# Mutations in a minibinder against a PRC-barrel protein

The target is a PRC-barrel domain-containing protein from Haliea.

Target sequence: MRNLHGKESYKLQEGVDVDQGMPSSNLLGAQVYTADGVEIGVISELQIDPAAGIVRFACITRPERDAVLMPWAAMFRVKHKRGFVLTHRGEELLQQNKG

Starting binder sequence: PTIVERHIAVLGALPYGGYSEDTLVQRINNIAYELDVDDPAEIQKLINVLKRIRPKLSKEGKLEVRRAIRVLRAKQ

Modelled complex:
């Protein structure tokens, strides 16, 4: 992560959101956990709706299981683990994918 | 303002910024999960705000906020 201007960088940078903006390379490979801290896998791909300009899904690669396509809204970013945690809906969707 | 009071202010501002319910819920979950505050009264302030937000949400949003409240209560 770099600040191109070194101070209040995101006031001057284009397209960076209030969450400090993050390169896509930092999202790919991010670990995904349940709220109880169980690691379920890593984000291997983002599926973007280019018409709406939003991320719709994260493809989560799991060891020895089928990958799961998790709606972006079903996860939330956490700074302390540098990864993502499933919401209640995300955990329900994971259970529906008999893994 | 305290850390909790700052979070409360952010939650109150998000609807005016055009953010979706999904974004509000994601923020609520992040705050509840990451909150590291020793004072139970401060945590209770946040719980009370979430109780006011909850009725305004969809059925799915209500469930998510109920879970966030449970996480916060466990930190009291």

Every structure and outcome here is computed, so each verdict rests on a prediction of the interface and none on a laboratory measurement.

## 1. Glu64 to aspartate

Q: What happens with aspartate in place of Glu64, in the binder's fourth helix?

A: Predicted binding is stronger, and this mutant becomes the running best. The starting design cannot be placed reliably on the target, whereas Asp64 rests against target Thr87 and His88 and hydrogen-bonds to the His88 backbone. The charge is unchanged, so the shorter side chain probably fits this spot better.

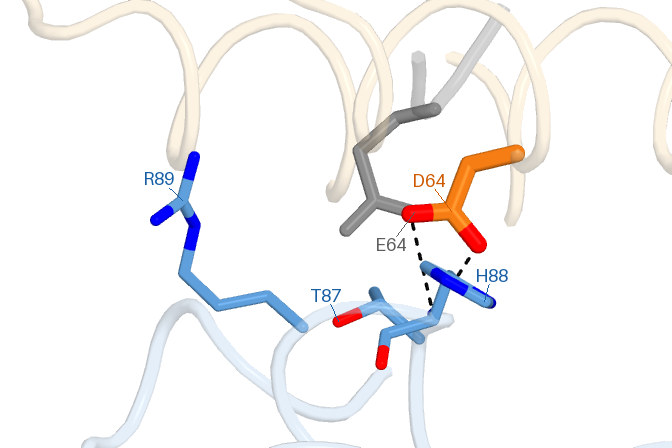
Aspartate (orange) in place of binder Glu64 (gray), with target Thr87, His88 and Arg89 (blue). Here and below, any dashes link polar atoms that lie close in one sampled model; only those that persist from model to model count as bonds in the text.

## 2. Asn29 to glutamine

Q: In the binder's second helix, what does glutamine in place of Asn29 do?

A: It makes a poorer predicted binder, so Asn29 stays. Either amide lies against target Phe76, and binder Asn30 now touches that ring too. These contacts do not explain the decline.

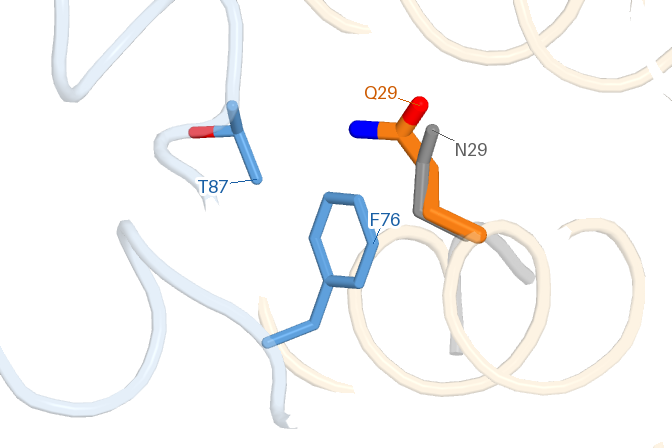
Glutamine in place of binder Asn29, beside target Phe76.

## 3. Asn30 to glutamate

Q: One position along, how does the binder fare with glutamate in place of Asn30?

A: Predicted binding is stronger, and Glu30 is carried forward. Asn30 hydrogen-bonds to the backbone of target Arg77, while Glu30 only grazes target Phe76 and Arg77. The benefit may arise in the fourth helix, where binder Asp64 gains a further hydrogen bond to target His88 and binder Arg67 settles against the same histidine.

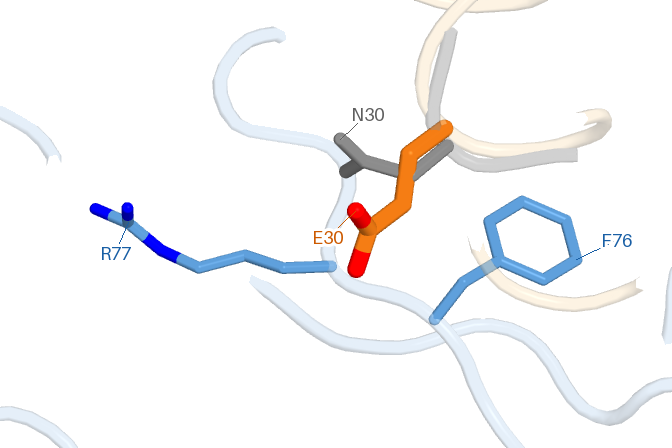
Glutamate in place of binder Asn30, with target Phe76 and Arg77.

## 4. Arg67 to glutamate

Q: What follows from a charge reversal in the binder's fourth helix, glutamate in place of Arg67?

A: Predicted binding is weaker, and Arg67 is kept. The arginine touches target Ala35 and His88, hydrogen-bonds to His88 and forms a salt bridge with target Glu91. Glutamate, shorter and of the same charge as Glu91, holds no lasting contact, which likely explains the loss. Elsewhere, binder Glu60 meets target His88, while binder Glu34 leaves target Val78.

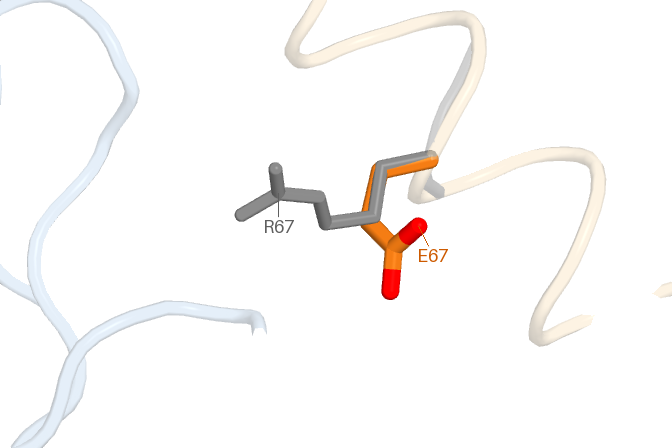
Glutamate in place of binder Arg67, with the old binder laid onto the new pose and no target residue near enough to draw.

## 5. Asp64 to threonine

Q: Suppose the binder has threonine in place of Asp64. What then?

A: The mutant is a far poorer predicted binder and is set aside. Asp64 nestles against target Thr87 and His88, hydrogen-bonding to the histidine's backbone and side chain. With threonine, no dependable arrangement of the complex emerges. A hydroxyl on a branched side chain probably cannot reproduce the carboxylate's bonds.

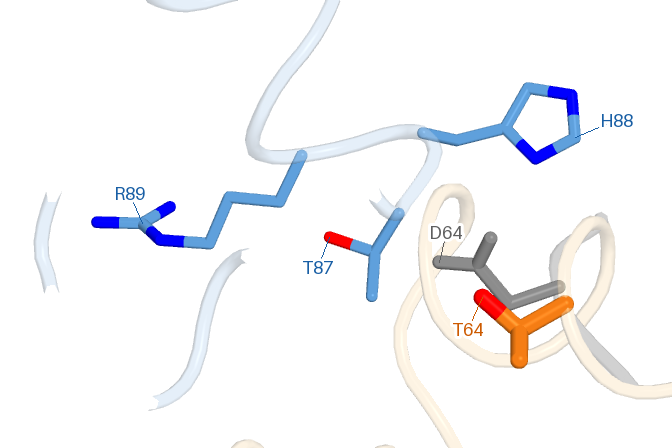
Threonine in place of binder Asp64, laid onto the earlier pose, with target Thr87, His88 and Arg89.

## 6. Gln26 to methionine

Q: What is the effect of methionine in place of Gln26, in the binder's second helix?

A: Predicted binding is much weaker, so Gln26 remains. Glutamine hydrogen-bonds to the backbone of target Trp72 and Met75 while lying against target Ala73 and Phe76. Methionine keeps the packing but lacks the amide for those bonds, a likely cause of the drop. Binder Arg67 also trades its bonds to target His88 and Glu91 for a hydrogen bond to the backbone of target Leu86.

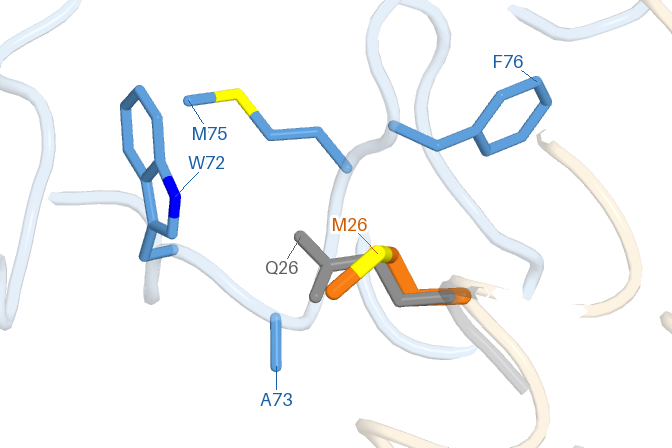
Methionine in place of binder Gln26, with target Trp72, Ala73, Met75 and Phe76.

## 7. Gln26 to isoleucine

Q: How does the binder respond to isoleucine in place of Gln26?

A: It becomes a far poorer predicted binder, and the running best stands. The mutant has no trustworthy position on the target. Branched and nonpolar, isoleucine cannot supply glutamine's hydrogen bonds to target Trp72 and Met75, and it may also fit awkwardly.

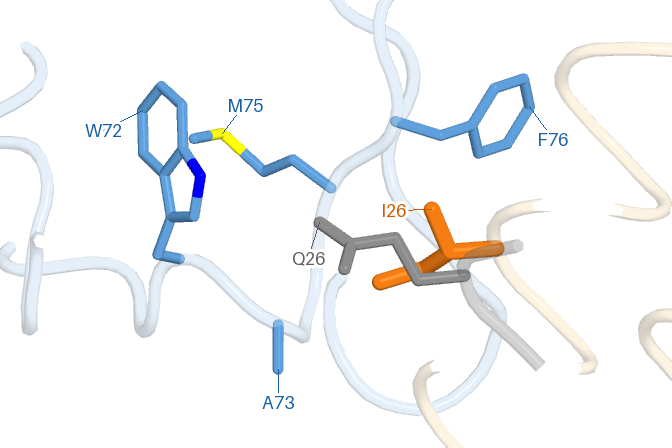
Isoleucine in place of binder Gln26, with target Trp72, Ala73, Met75 and Phe76.

## 8. Asn29 to methionine

Q: What does methionine in place of Asn29 do for the binder?

A: This is a better predicted binder and the new running best. Both residues contact target Phe76, but a flexible, nonpolar side chain plausibly suits the aromatic ring better than the amide of asparagine or glutamine. Meanwhile binder Glu60 comes against target His88, and binder Arg67 loses its salt bridge to target Glu91, suggesting that this bridge is dispensable.

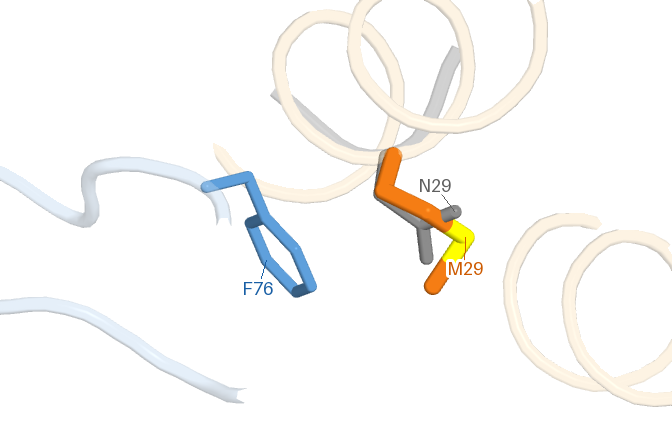
Methionine in place of binder Asn29, beside target Phe76.

## 9. Asp22 to histidine

Q: Earlier in the binder's second helix, what comes of histidine in place of Asp22?

A: Predicted binding is far weaker, and Asp22 is retained. The aspartate only brushes target Ala73 and Arg89, yet the mutant cannot be placed with any certainty. Such light contacts do not account for the result, though the ring may crowd the site or the negative charge may matter near Arg89.

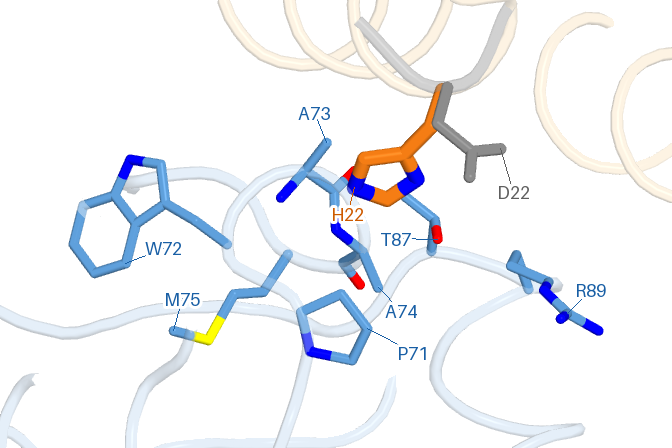
Histidine in place of binder Asp22, laid onto the earlier pose, with target residues including Trp72, Ala73 and Arg89.

## 10. Gln26 to aspartate

Q: What if the binder carries aspartate in place of Gln26?

A: A much poorer predicted binder results, and the mutation is dropped. How the mutant sits on the target is unresolved. Aspartate is shorter than glutamine and its charged side chain cannot donate a hydrogen bond, so it probably fails to engage the backbone of target Trp72 and Met75.

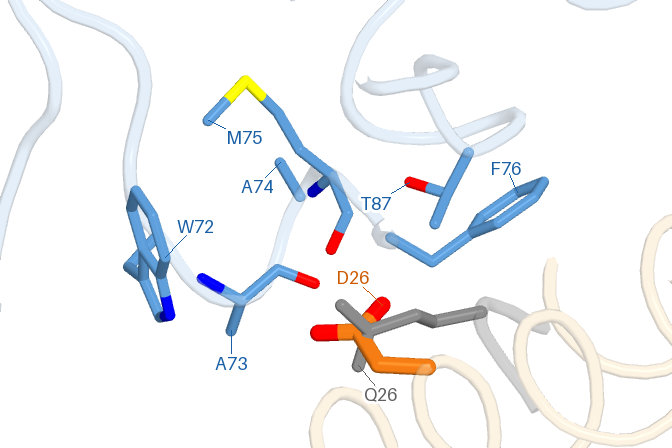
Aspartate in place of binder Gln26, with target residues including Trp72, Met75 and Phe76.

## 11. Gln26 to asparagine

Q: Asparagine in place of Gln26 keeps the amide on a shorter side chain. How does the binder do?

A: Predicted binding is far weaker, leaving Gln26 in the running best. No reliable complex is predicted. An amide alone seems insufficient: it apparently needs glutamine's reach to meet the backbone of target Trp72 and Met75.

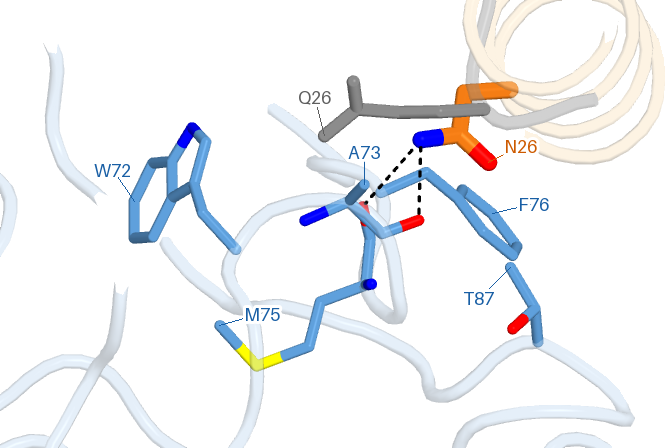
Asparagine in place of binder Gln26, with target residues including Trp72, Met75 and Phe76.

## 12. Leu63 to serine

Q: In the binder's fourth helix, what happens with serine in place of Leu63?

A: Predicted binding is about the same, and the running best keeps Leu63. Serine touches target His88 as leucine does, so this contact does not appear to require a large hydrophobic side chain.

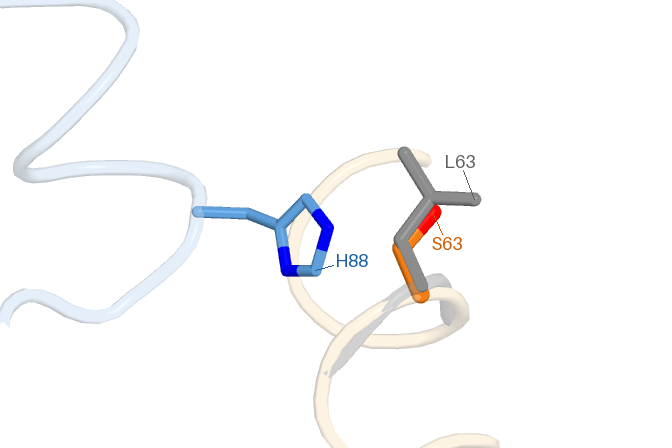
Serine in place of binder Leu63, beside target His88.

## 13. Glu30 to histidine

Q: How does a binder with histidine in place of Glu30 compare?

A: It is essentially level in predicted binding, so Glu30 stays. In the running best, Glu30 lies against target Phe76, whereas histidine hydrogen-bonds to the backbone of target Arg77. One interaction may simply offset the other.

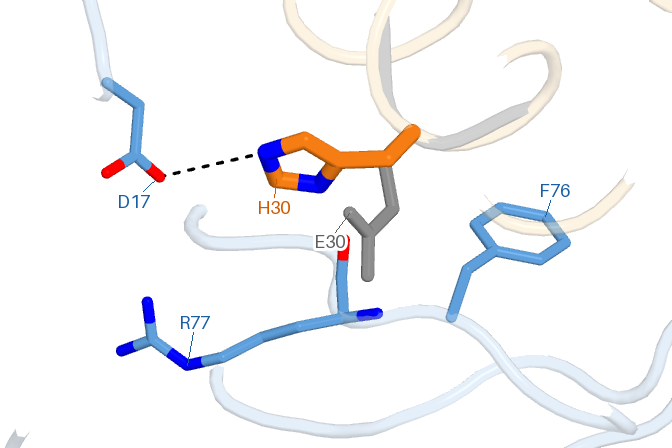
Histidine in place of binder Glu30, with the old binder laid onto the new pose near target Asp17, Phe76 and Arg77.

## 14. Glu60 to leucine

Q: What does leucine in place of Glu60 do in the binder's fourth helix?

A: Predicted binding is stronger, and Leu60 joins the running best. Glu60 touches target His88 but sits near target Glu92, another negative charge. Leucine lies against target His88, Arg89 and Glu92, so it probably both relieves repulsion and broadens the packing.

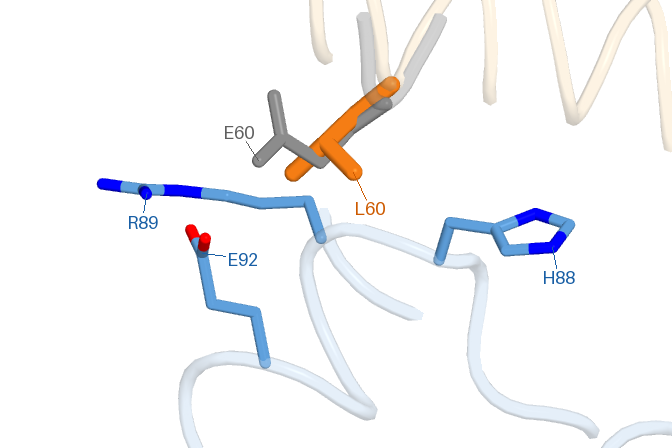
Leucine in place of binder Glu60, with target His88, Arg89 and Glu92.

## 15. Asp64 to histidine

Q: A turn further along the binder helix, what comes of histidine in place of Asp64?

A: The mutant is a far poorer predicted binder, so Asp64 remains. Its placement on the target is uncertain. The bulkier ring presumably cannot fit against target Thr87 and His88 while matching aspartate's hydrogen bonds to His88.

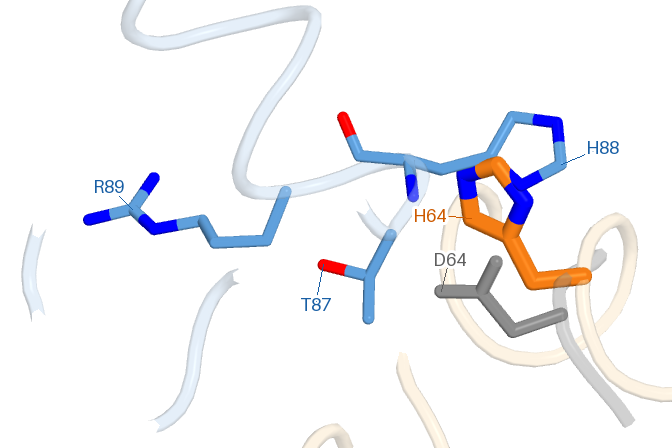
Histidine in place of binder Asp64, laid onto the earlier pose, with target Thr87, His88 and Arg89.

## 16. Leu63 to proline

Q: How does the binder fare with proline in place of Leu63?

A: Predicted binding is weaker, and the mutation is not kept. Proline still touches target His88, but binder Leu60 loses its hold on target His88, Arg89 and Glu92. Since serine is tolerated here, the likely cause is the backbone: proline lacks the amide hydrogen that a helix uses and may distort this stretch.

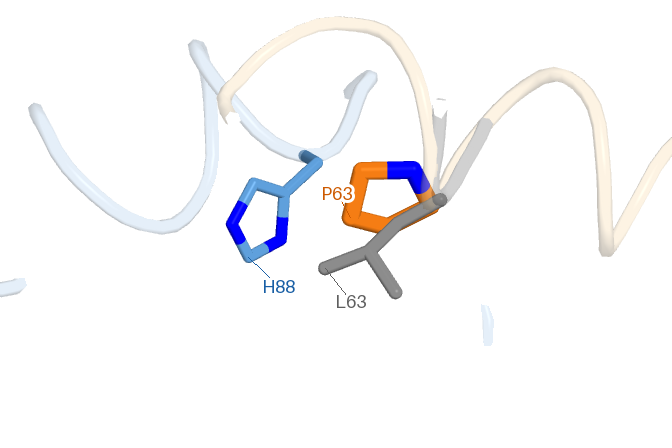
Proline in place of binder Leu63, beside target His88.

## 17. Asp64 to glutamate

Q: Glutamate in place of Asp64 restores the binder's starting residue in a changed setting. What is the result?

A: Predicted binding is much weaker, and the running best is unchanged. Glutamate still contacts target Thr87 and His88 and bonds to the His88 backbone, but the bond to that histidine's side chain is gone. Binder Leu60 also parts from target His88 and Glu92, while binder Glu30 gains contact with target Phe76. The extra methylene may push the fourth helix out of position.

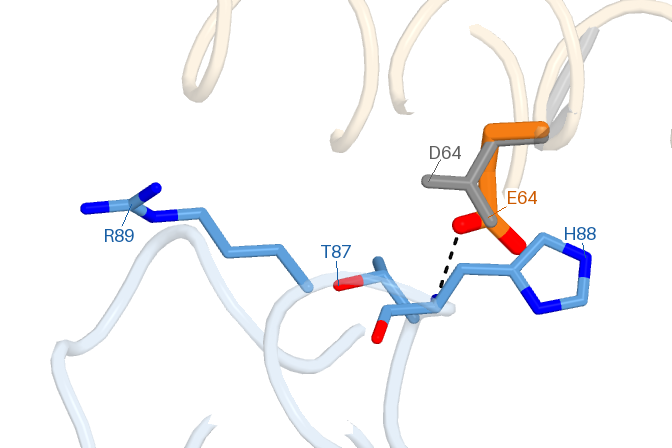
Glutamate in place of binder Asp64, with the old binder laid onto the new pose near target Thr87, His88 and Arg89.

## 18. Glu34 to asparagine

Q: In the binder's second helix, what follows from asparagine in place of Glu34?

A: The mutant is a better predicted binder and takes over as the running best. Glu34 touches target Val78 and Lys79 and hydrogen-bonds to the Lys79 backbone. Asparagine keeps the Lys79 interactions and adds a bond to the backbone of target Arg77, while binder Tyr33 picks up Val78. An amide both donates and accepts hydrogen bonds, which probably suits this stretch of backbone.

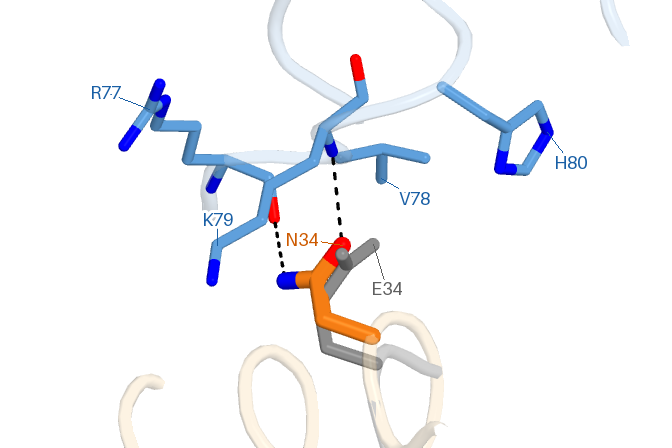
Asparagine in place of binder Glu34, with target Arg77, Val78, Lys79 and His80.

## 19. Asn34 to valine

Q: What happens to the binder with valine in place of Asn34?

A: Predicted binding is far weaker, so Asn34 stays. Valine merely skims target Arg77, and its side chain cannot hydrogen-bond to the backbone of target Arg77 or Lys79. Losing those bonds is the likely cause, although binder Arg67 also loses its hydrogen bond to target His88.

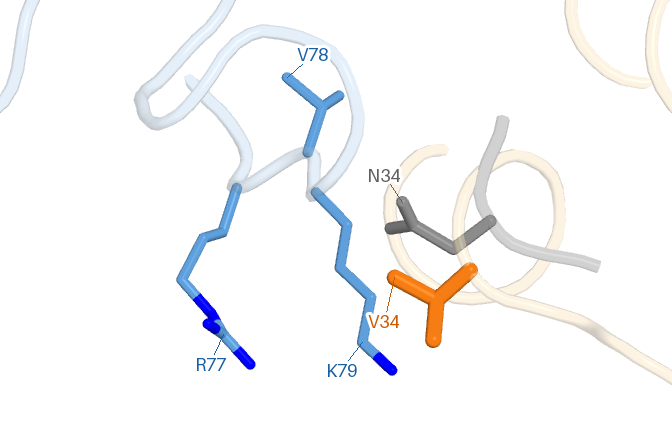
Valine in place of binder Asn34, with target Arg77, Val78 and Lys79.

## The overall best and what this target wants

Mutant 18 is the best design, and a far better predicted binder than the start. It carries methionine in place of Asn29, glutamate in place of Asn30, asparagine in place of Glu34, leucine in place of Glu60 and aspartate in place of Glu64, and its interface is predicted with confidence.

Final binder sequence: PTIVERHIAVLGALPYGGYSEDTLVQRIMEIAYNLDVDDPAEIQKLINVLKRIRPKLSKLGKLDVRRAIRVLRAKQ

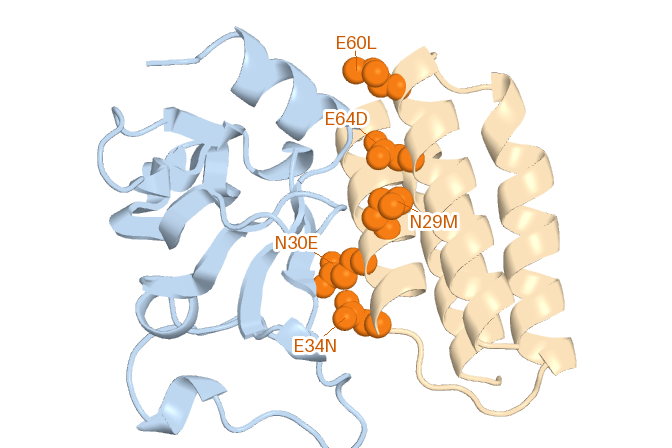
The whole final complex, with the target pale blue, the binder pale orange and the side chains that differ from the start as orange spheres.

On the binder's second helix, the predictions favor amides that reach the target's backbone: glutamine at 26 for target Trp72 and Met75, and asparagine at 34 for target Arg77 and Lys79. Between them, binder Met29 and Tyr33 offer nonpolar surface to target Phe76, with Tyr33 also covering target Val78.

On the fourth helix, the favored residues gather around target His88. Binder position 64 does best with aspartate, whose short carboxylate hydrogen-bonds to that histidine. Leucine is preferred to an acid at 60, near target Glu92, and arginine at 67 reaches target Ala35 and His88. There is some latitude at binder position 63, which accepts serine, as there is at 30, which accepts histidine.

The predictions argue against changing the length or chemistry of binder Gln26 or Asp64, even conservatively. They also disfavor histidine in place of binder Asp22, an amide at 29, valine at 34, proline at 63 and a charge reversal at 67.